# Substitutions in a nanobody against a RelE/ParE family toxin

The target, a type II toxin-antitoxin system RelE/ParE family toxin from Bacteroidota: MEIIYKKRFLKDLKSIPAKAQLAIKSVLDSLRNSDSLETANVDYLKMEGQRPGGNYYRIRIGQYRMGIEYVHPDLVVIMVAVRGGFYNAFPPK

The starting binder, a 126-residue nanobody (VHH): EVQLVESGGGVVQPGGSLRLSCAASGFTFSDEAMHWVRQAPGKGPEWVSSILFDDFILLYADSVKGRFTISRDNSKNTLYLQMNSLRPEDTALYYCARTRDGDVIYVGDPEYWEYSSQGTLVTVSS

The predicted pose of the binder on its target:
């Protein structure tokens, strides 16, 4: 599966501890090596309260959440943050 | 002015190794995702490898995975491609590129990248 990265996600990584960065990298590797989100064996959930037809999901990675937009076969990695800060900023709008 | 200058190409036998370098100037190198692209004679550009965040996100085309290693030295503003176990199919003009302006990094789609125009030639022949 091909992954598209927002520059915001890379900026977020700069402030994340190295151990958590490795966990995030493992999730990214699983996504890239899979044919779909559903087969990637990651802890994903479609976000509630978004617009009808919205395609935002979050992936749980320990105390962190990774925000993605997913329309098969395209996956966009948007941001990553600790749980509390994540839900204040994601989904967009 | 943005400049990307490739070097390290040459003629090598199958199974051989080369290390390509890309010297960058005119932008904040450490903030940018960087890419290697190659173009074989008579073919369109082909994505080879990308480095998005230091040593964290390193991506390779299936055709080079396990043989090529992308790296960077931010203190020298230099991108590298270590090419091992070279094959005749690796013969191409190799370019480095940075991401276009915008909030999205496209990987595997060279039309969205900025290039130097020169490249460095790699010829793999017996």
């Amino acid at each position: 599966m091909e992954i598209i990265y927002k520059k915001r996600f890379l900026k977020d990584l700069k402030s994340i501890p190295a151990k958590a960065q490795l966990a995030i990298k493992s999730v990214l590797d699983s996504l890239r090596n899979s044919d779909s989100l559903e087969t990637a064996n990651v802890d994903y959930l479609k976000m509630e309260g978004q617009r009808p037809g919205g395609n935002y999901y979050r992936i749980r990675i320990g105390q962190y959440r990774m925000g993605i937009e997913y329309v098969h076969p395209d996956l966009v990695v948007i941001m990553v943050a600790v749980r509390g800060g994540f839900y204040n900023a994601f989904p967009p709008k | 002015e943005v400049q990307l200058v490739e070097s390290g190409g040459g003629v090598v036998q199958p199974g051989g190794s080369l290390r390509l370098s890309c010297a960058a100037s005119g932008f904040t190198f450490s903030d940018e995702a960087m890419h290697w692209v190659r173009q074989a004679p008579g073919k369109g550009p082909e994505w080879v490898s990308s480095i998005l965040f230091d040593d964290f996100i390193l991506l390779y085309a299936d055709s080079v995975k396990g043989r090529f290693t992308i790296s960077r030295d931010n203190s020298k503003n230099t991108l590298y491609l270590q090419m091992n176990s070279l094959r005749p199919e690796d013969t191409a003009l190799y370019y480095c590129a940075r991401t276009r302006d915008g909030d999205v990094i496209y990987v595997g789609d060279p039309e969205y990248w900025e290039y130097s125009s020169q490249g460095t030639l790699v010829t793999v022949s017996s």

Numbering runs sequentially along each chain and follows no antibody scheme. The site combines a target strand carrying Tyr5 and Lys6 with a helical surface, where hydrophobic Leu10 and Leu13 lie among positively charged Lys7, Lys14, Lys25 and Arg32. The binder's CDR3 loop runs along the strand, and its CDR2 region faces the helices. Every structure and binding effect here is computed, not measured.

## Round 1

Valine goes in place of binder Asp103, which forms a salt bridge with target Lys6 and a backbone hydrogen bond with Lys7. Predicted affinity is lower, so the start remains the running best. The variant cannot be placed reliably on the target. A hydrophobic side chain may be a poor match for this spot beside the lysines.

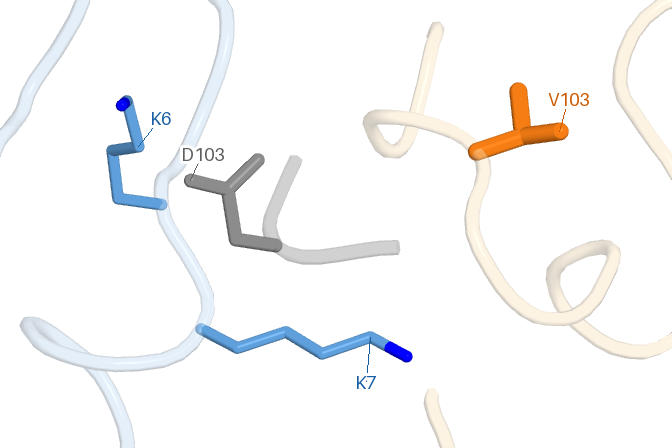
Valine (orange) in place of binder Asp103 (gray), laid onto the earlier design's pose, with target Lys6 and Lys7 in blue. Only one of the repeated predictions is pictured each time, with dashes for its possible hydrogen bonds; some don't hold up in repeat predictions, and the text doesn't count them.

## Round 2

The substitution is leucine in place of Phe56, a CDR2 residue resting against target Leu13, Gln21, Ile24 and Lys25. This variant has higher predicted affinity and becomes the running best.

Leucine keeps only target Gln21 and Lys25. Binder Ile57 leaves target Tyr5 and Leu28, and binder Val107 takes over from Ile105 in packing against Tyr5. The thinner contacts do not explain the gain, though a smaller side chain may seat more comfortably.

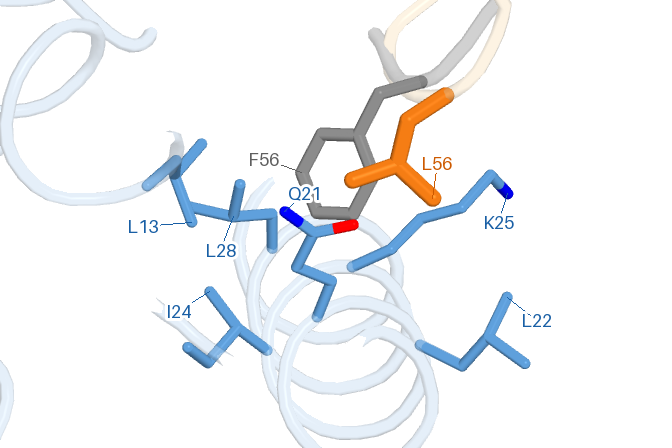
Leucine in place of binder Phe56, near target Leu13, Gln21, Ile24 and Lys25.

## Round 3

This round pairs phenylalanine in place of Leu56, which touches target Gln21 and Lys25, with valine in place of Ile105, which hydrogen-bonds to the backbone of target Tyr5 and leans on Lys7. Predicted affinity comes out lower, and neither is kept.

The ring adds target Leu13, Ile24 and Leu28, and valine keeps isoleucine's contacts. However, binder Phe53, Tyr106 and Val107 lose target Leu10, Ile4 and Tyr5, respectively. Extra local packing seems to cost fit elsewhere.

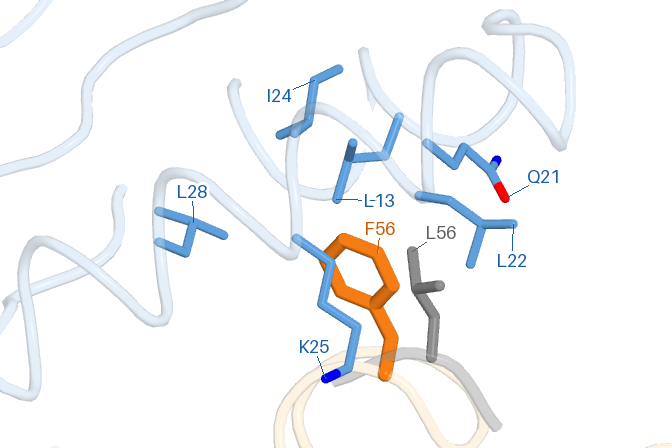
Phenylalanine in place of binder Leu56, near target Leu13, Gln21, Ile24, Lys25 and Leu28.

## Round 4

Tyrosine goes in place of Phe53, which covers target Leu10, Leu13 and Lys14, and tryptophan in place of Tyr106, which lies against target Ile4. The pair gives lower predicted affinity and is dropped.

Binder Tyr53 gains a hydrogen bond to target Gln21 but leaves Leu10, while the tryptophan stays on Ile4. The polar contact may not repay the lost hydrophobic one, but either substitution could be responsible.

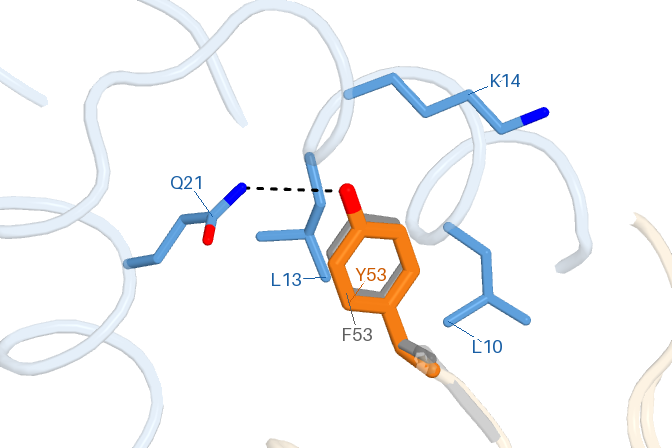
Tyrosine in place of binder Phe53, with target Leu10, Leu13, Lys14 and Gln21.

## Round 5

Next come proline in place of Ala33, a CDR1 residue with no consistent target contact, and tyrosine in place of Val104, which touches target Lys6. Predicted affinity is higher, and both join the running best.

The tyrosine spans target Ile4, Lys6 and Val76, and the proline grazes Leu10. Binder Arg100 gains a backbone hydrogen bond to target Lys7, binder Ile105 packs against target Tyr5 again, and binder Asp103 loses its salt bridge. Broader coverage of the strands plausibly helps, although this round cannot divide the credit.

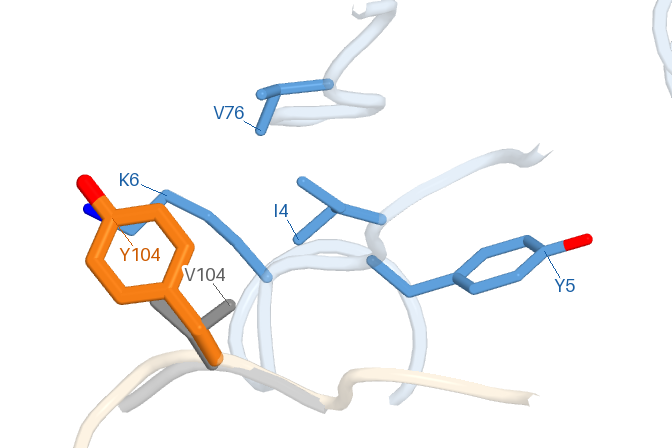
Tyrosine in place of binder Val104, with target Ile4, Tyr5, Lys6 and Val76.

## Round 6

Phenylalanine goes in place of binder Trp113, which makes no lasting contact with the target. The result is higher predicted affinity, so the substitution carries forward. Phenylalanine also stays off the target, but binder Leu52 now meets target Leu10. The effect is presumably indirect, perhaps through how CDR3 settles.

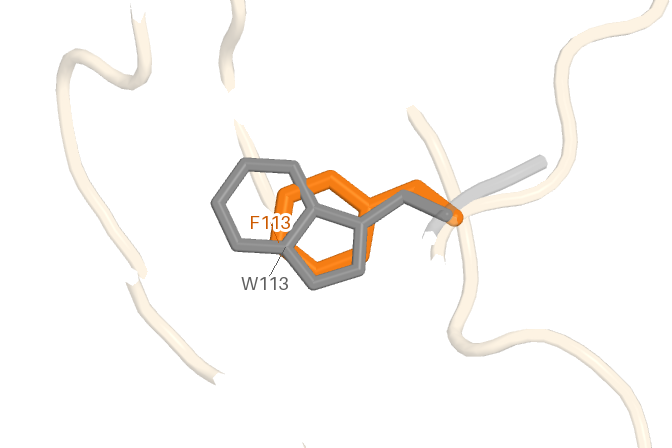
Phenylalanine in place of binder Trp113, with no target residue near enough to draw.

## Round 7

Here valine stands in place of Tyr106, the CDR3 ring on target Ile4. Predicted affinity is lower, and tyrosine stays. Valine still reaches Ile4, so the contacts offer no clear cause; it may simply bury less surface.

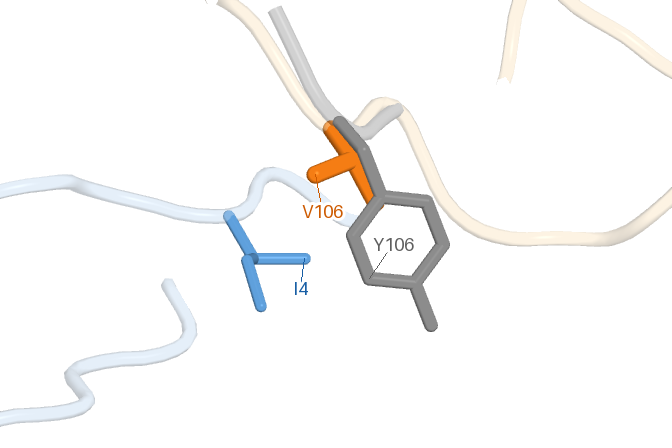
Valine in place of binder Tyr106, beside target Ile4.

## Round 8

This variant has asparagine in place of Leu56, which rests on target Gln21 and Lys25, and tryptophan in place of Asp103, whose backbone pairs with target Lys7. Its predicted affinity is far lower, leaving the running best unchanged.

No dependable model of the complex emerges. Asparagine removes hydrophobic surface, and tryptophan adds bulk where valine already fares poorly, so both could contribute.

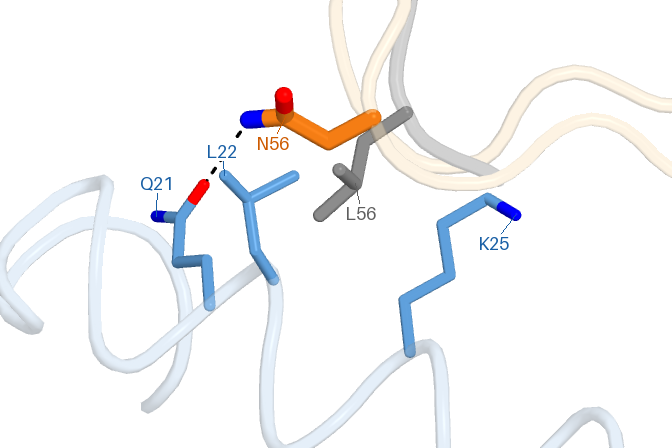
Asparagine in place of binder Leu56, with target Gln21, Leu22 and Lys25.

## Round 9

Tryptophan goes in place of Leu52, which contacts target Tyr5 and Leu10, and glutamate in place of Leu59, which contacts target Tyr5 and Arg32. Both are discarded, as predicted affinity is far lower.

The tryptophan holds only Tyr5, while the glutamate forms a salt bridge with Arg32 and gives up Tyr5. The new charge pair apparently cannot offset the disrupted hydrophobic packing.

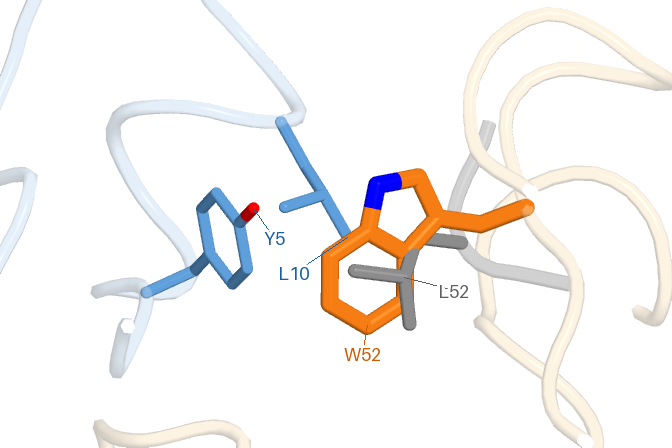
Tryptophan in place of binder Leu52, with target Tyr5 and Leu10.

## Round 10

Glutamate in place of Leu52 changes that same neighbor of target Tyr5 and Leu10, this time alone. Predicted affinity is much lower, so leucine remains. How the variant would sit is uncertain, but burying a charge against this nonpolar patch is probably costly.

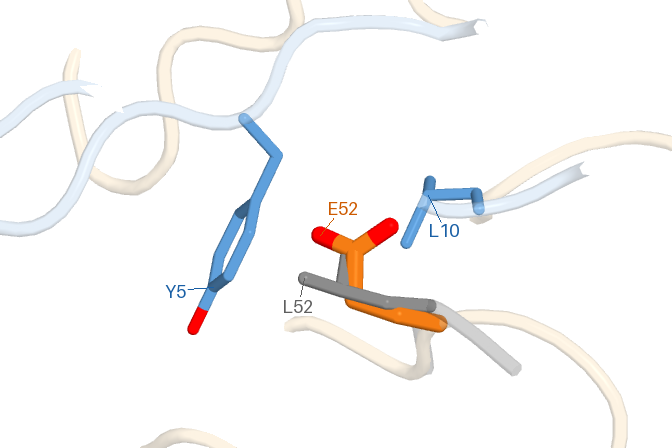
Glutamate in place of binder Leu52, with target Tyr5 and Leu10.

## Round 11

Glutamine goes in place of Tyr104, which spans target Ile4, Lys6 and Val76. With predicted affinity lower, the running best stands.

Glutamine keeps Ile4 and Lys6 but misses Val76, and binder Ile105 loses target Leu10. Binder Asp103 regains its salt bridge with target Lys6, which suggests that the ring's packing is worth more than that charge pair.

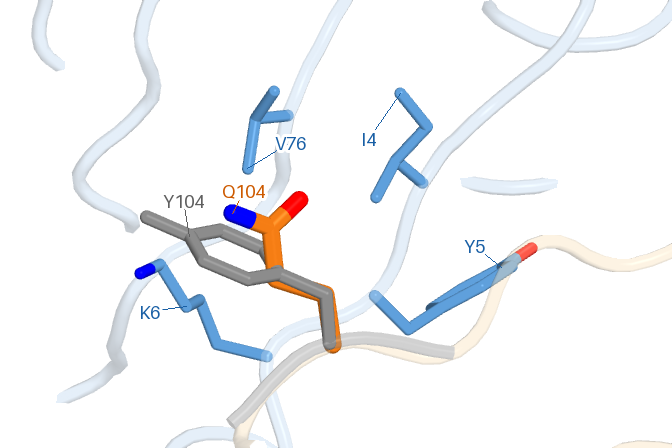
Glutamine in place of binder Tyr104, with target Ile4, Tyr5, Lys6 and Val76.

## Round 12

The substitution is asparagine in place of Pro33, which only brushes target Leu10. Predicted affinity turns out far lower, and proline is retained.

Asparagine brushes Leu10 too, but binder Asp31 loses its salt bridge to target Lys14, and binder Leu52 and Leu56 lose target Leu10 and Gln21, respectively. A small polar amide beside this hydrophobic patch may unsettle the neighboring loops.

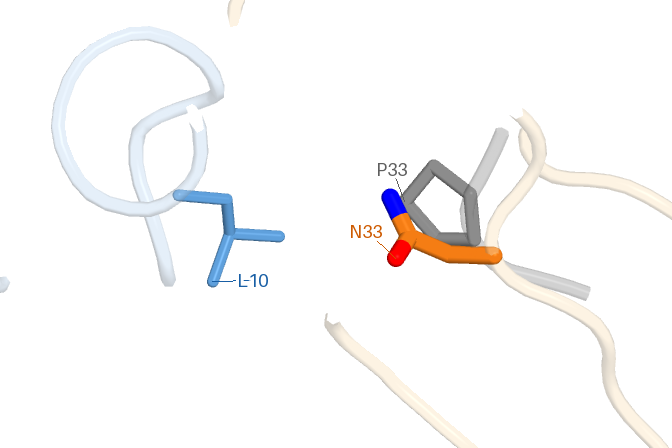
Asparagine in place of binder Pro33, near target Leu10.

## Round 13

Glutamine goes in place of binder Asp31, the salt-bridge partner of target Lys14. Predicted affinity is about the same, and the running best keeps aspartate. Glutamine makes only glancing contact with Lys14, so the bridge seems to add little, as is common for charge pairs exposed to water.

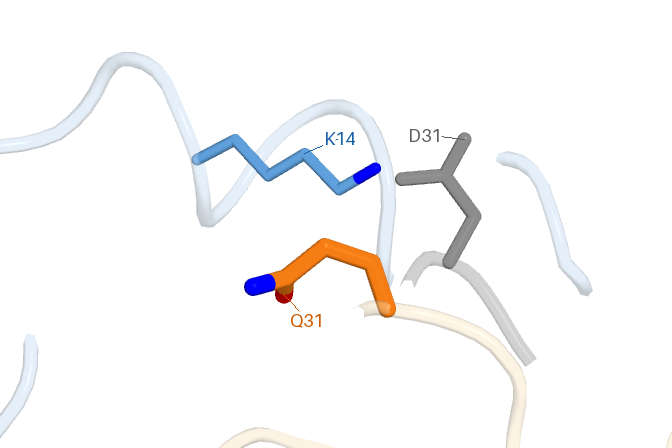
Glutamine in place of binder Asp31, beside target Lys14.

## Round 14

This round combines tyrosine in place of Ile105 with tryptophan in place of Tyr106. The isoleucine hydrogen-bonds to the target strand and nestles against target Tyr5, Lys7 and Leu10, while its neighbor covers target Ile4. Together they give far lower predicted affinity and are not kept.

Both new rings preserve those contacts, but binder Leu52 loses target Leu10 and binder Thr99 loses target Lys7. The added bulk may push nearby residues off the surface.

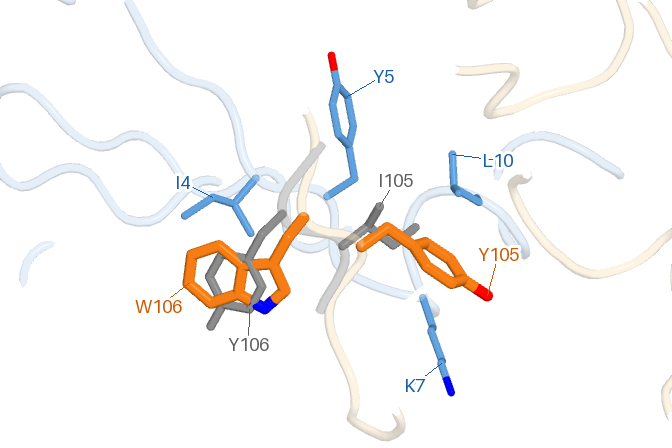
Tyrosine in place of binder Ile105 and tryptophan in place of Tyr106, with target Ile4, Tyr5, Lys7 and Leu10.

## Round 15

Alanine goes in place of Pro33, at the edge of target Leu10, and valine in place of Ile105, which sits against target Tyr5, Lys7 and Leu10. Predicted affinity is lower, so neither carries forward.

Alanine has no stable contact, and valine keeps the backbone bond to Tyr5 but packs only against Lys7. Reduced coverage of Tyr5 and Leu10 is a likely cause, with each substitution's share unknown.

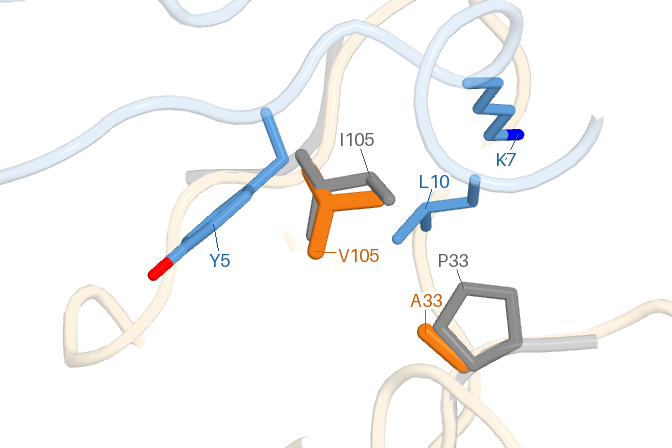
Valine in place of binder Ile105 and alanine in place of Pro33, with target Tyr5, Lys7 and Leu10.

## Round 16

Tyrosine goes in place of Pro33, which skims target Leu10. Predicted affinity is essentially unchanged, and proline stays.

The ring packs against target Lys7 and Leu10. Meanwhile, binder Asp31 loses its salt bridge, and binder Thr99 and Ile105 stop packing against target Lys7 and Tyr5, respectively. The gains and losses appear to cancel.

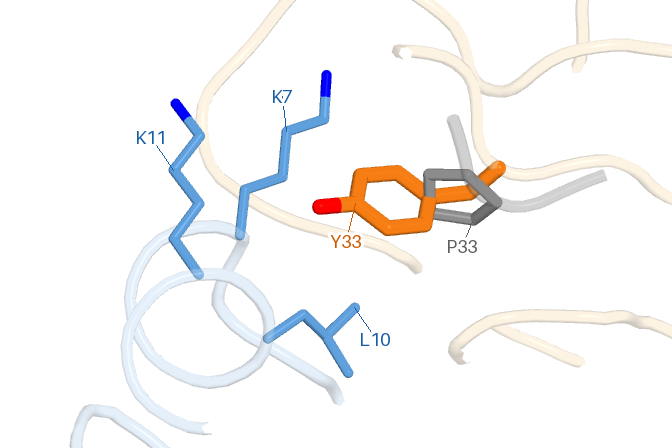
Tyrosine in place of binder Pro33, with target Lys7, Leu10 and Lys11.

## What this target wants from a binder

The best design overall comes from round 6, with far higher predicted affinity than the start. It carries proline in place of Ala33, leucine in place of Phe56, tyrosine in place of Val104 and phenylalanine in place of Trp113.

Its sequence: EVQLVESGGGVVQPGGSLRLSCAASGFTFSDEPMHWVRQAPGKGPEWVSSILFDDLILLYADSVKGRFTISRDNSKNTLYLQMNSLRPEDTALYYCARTRDGDYIYVGDPEYFEYSSQGTLVTVSS

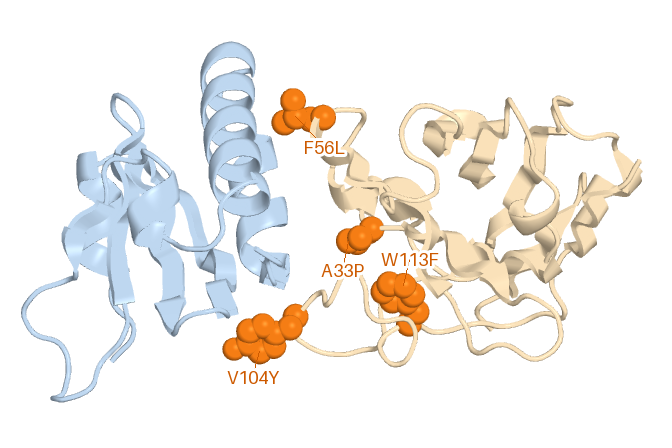
The whole final complex, with the target pale blue, the binder pale orange and the side chains that differ from the start as orange spheres.

The predictions favor a CDR3 held by backbone hydrogen bonds, from binder Arg100, Gly102 and Asp103 to target Lys7 and from binder Ile105 to target Tyr5. Along that loop they prefer aspartate at 103, isoleucine at 105, and tyrosines at 104 and 106, which between them cover target Ile4, Lys6 and Val76.

Toward the helices, they favor binder leucines at 52, 56 and 59, with Phe53 over target Leu10, Leu13 and Lys14. The evidence for binder positions 53, 59 and 105 comes only from paired substitutions. Proline or tyrosine suits binder position 33, and phenylalanine is preferred to tryptophan at 113, away from the contact surface.

In the binder, the predictions argue against glutamate at 52, asparagine at 33, hydrophobic residues at 103, and enlarging 105 and 106 together. Although the site is rich in positive charge, well-fitted hydrophobic packing appears to do more for predicted affinity than salt bridges do.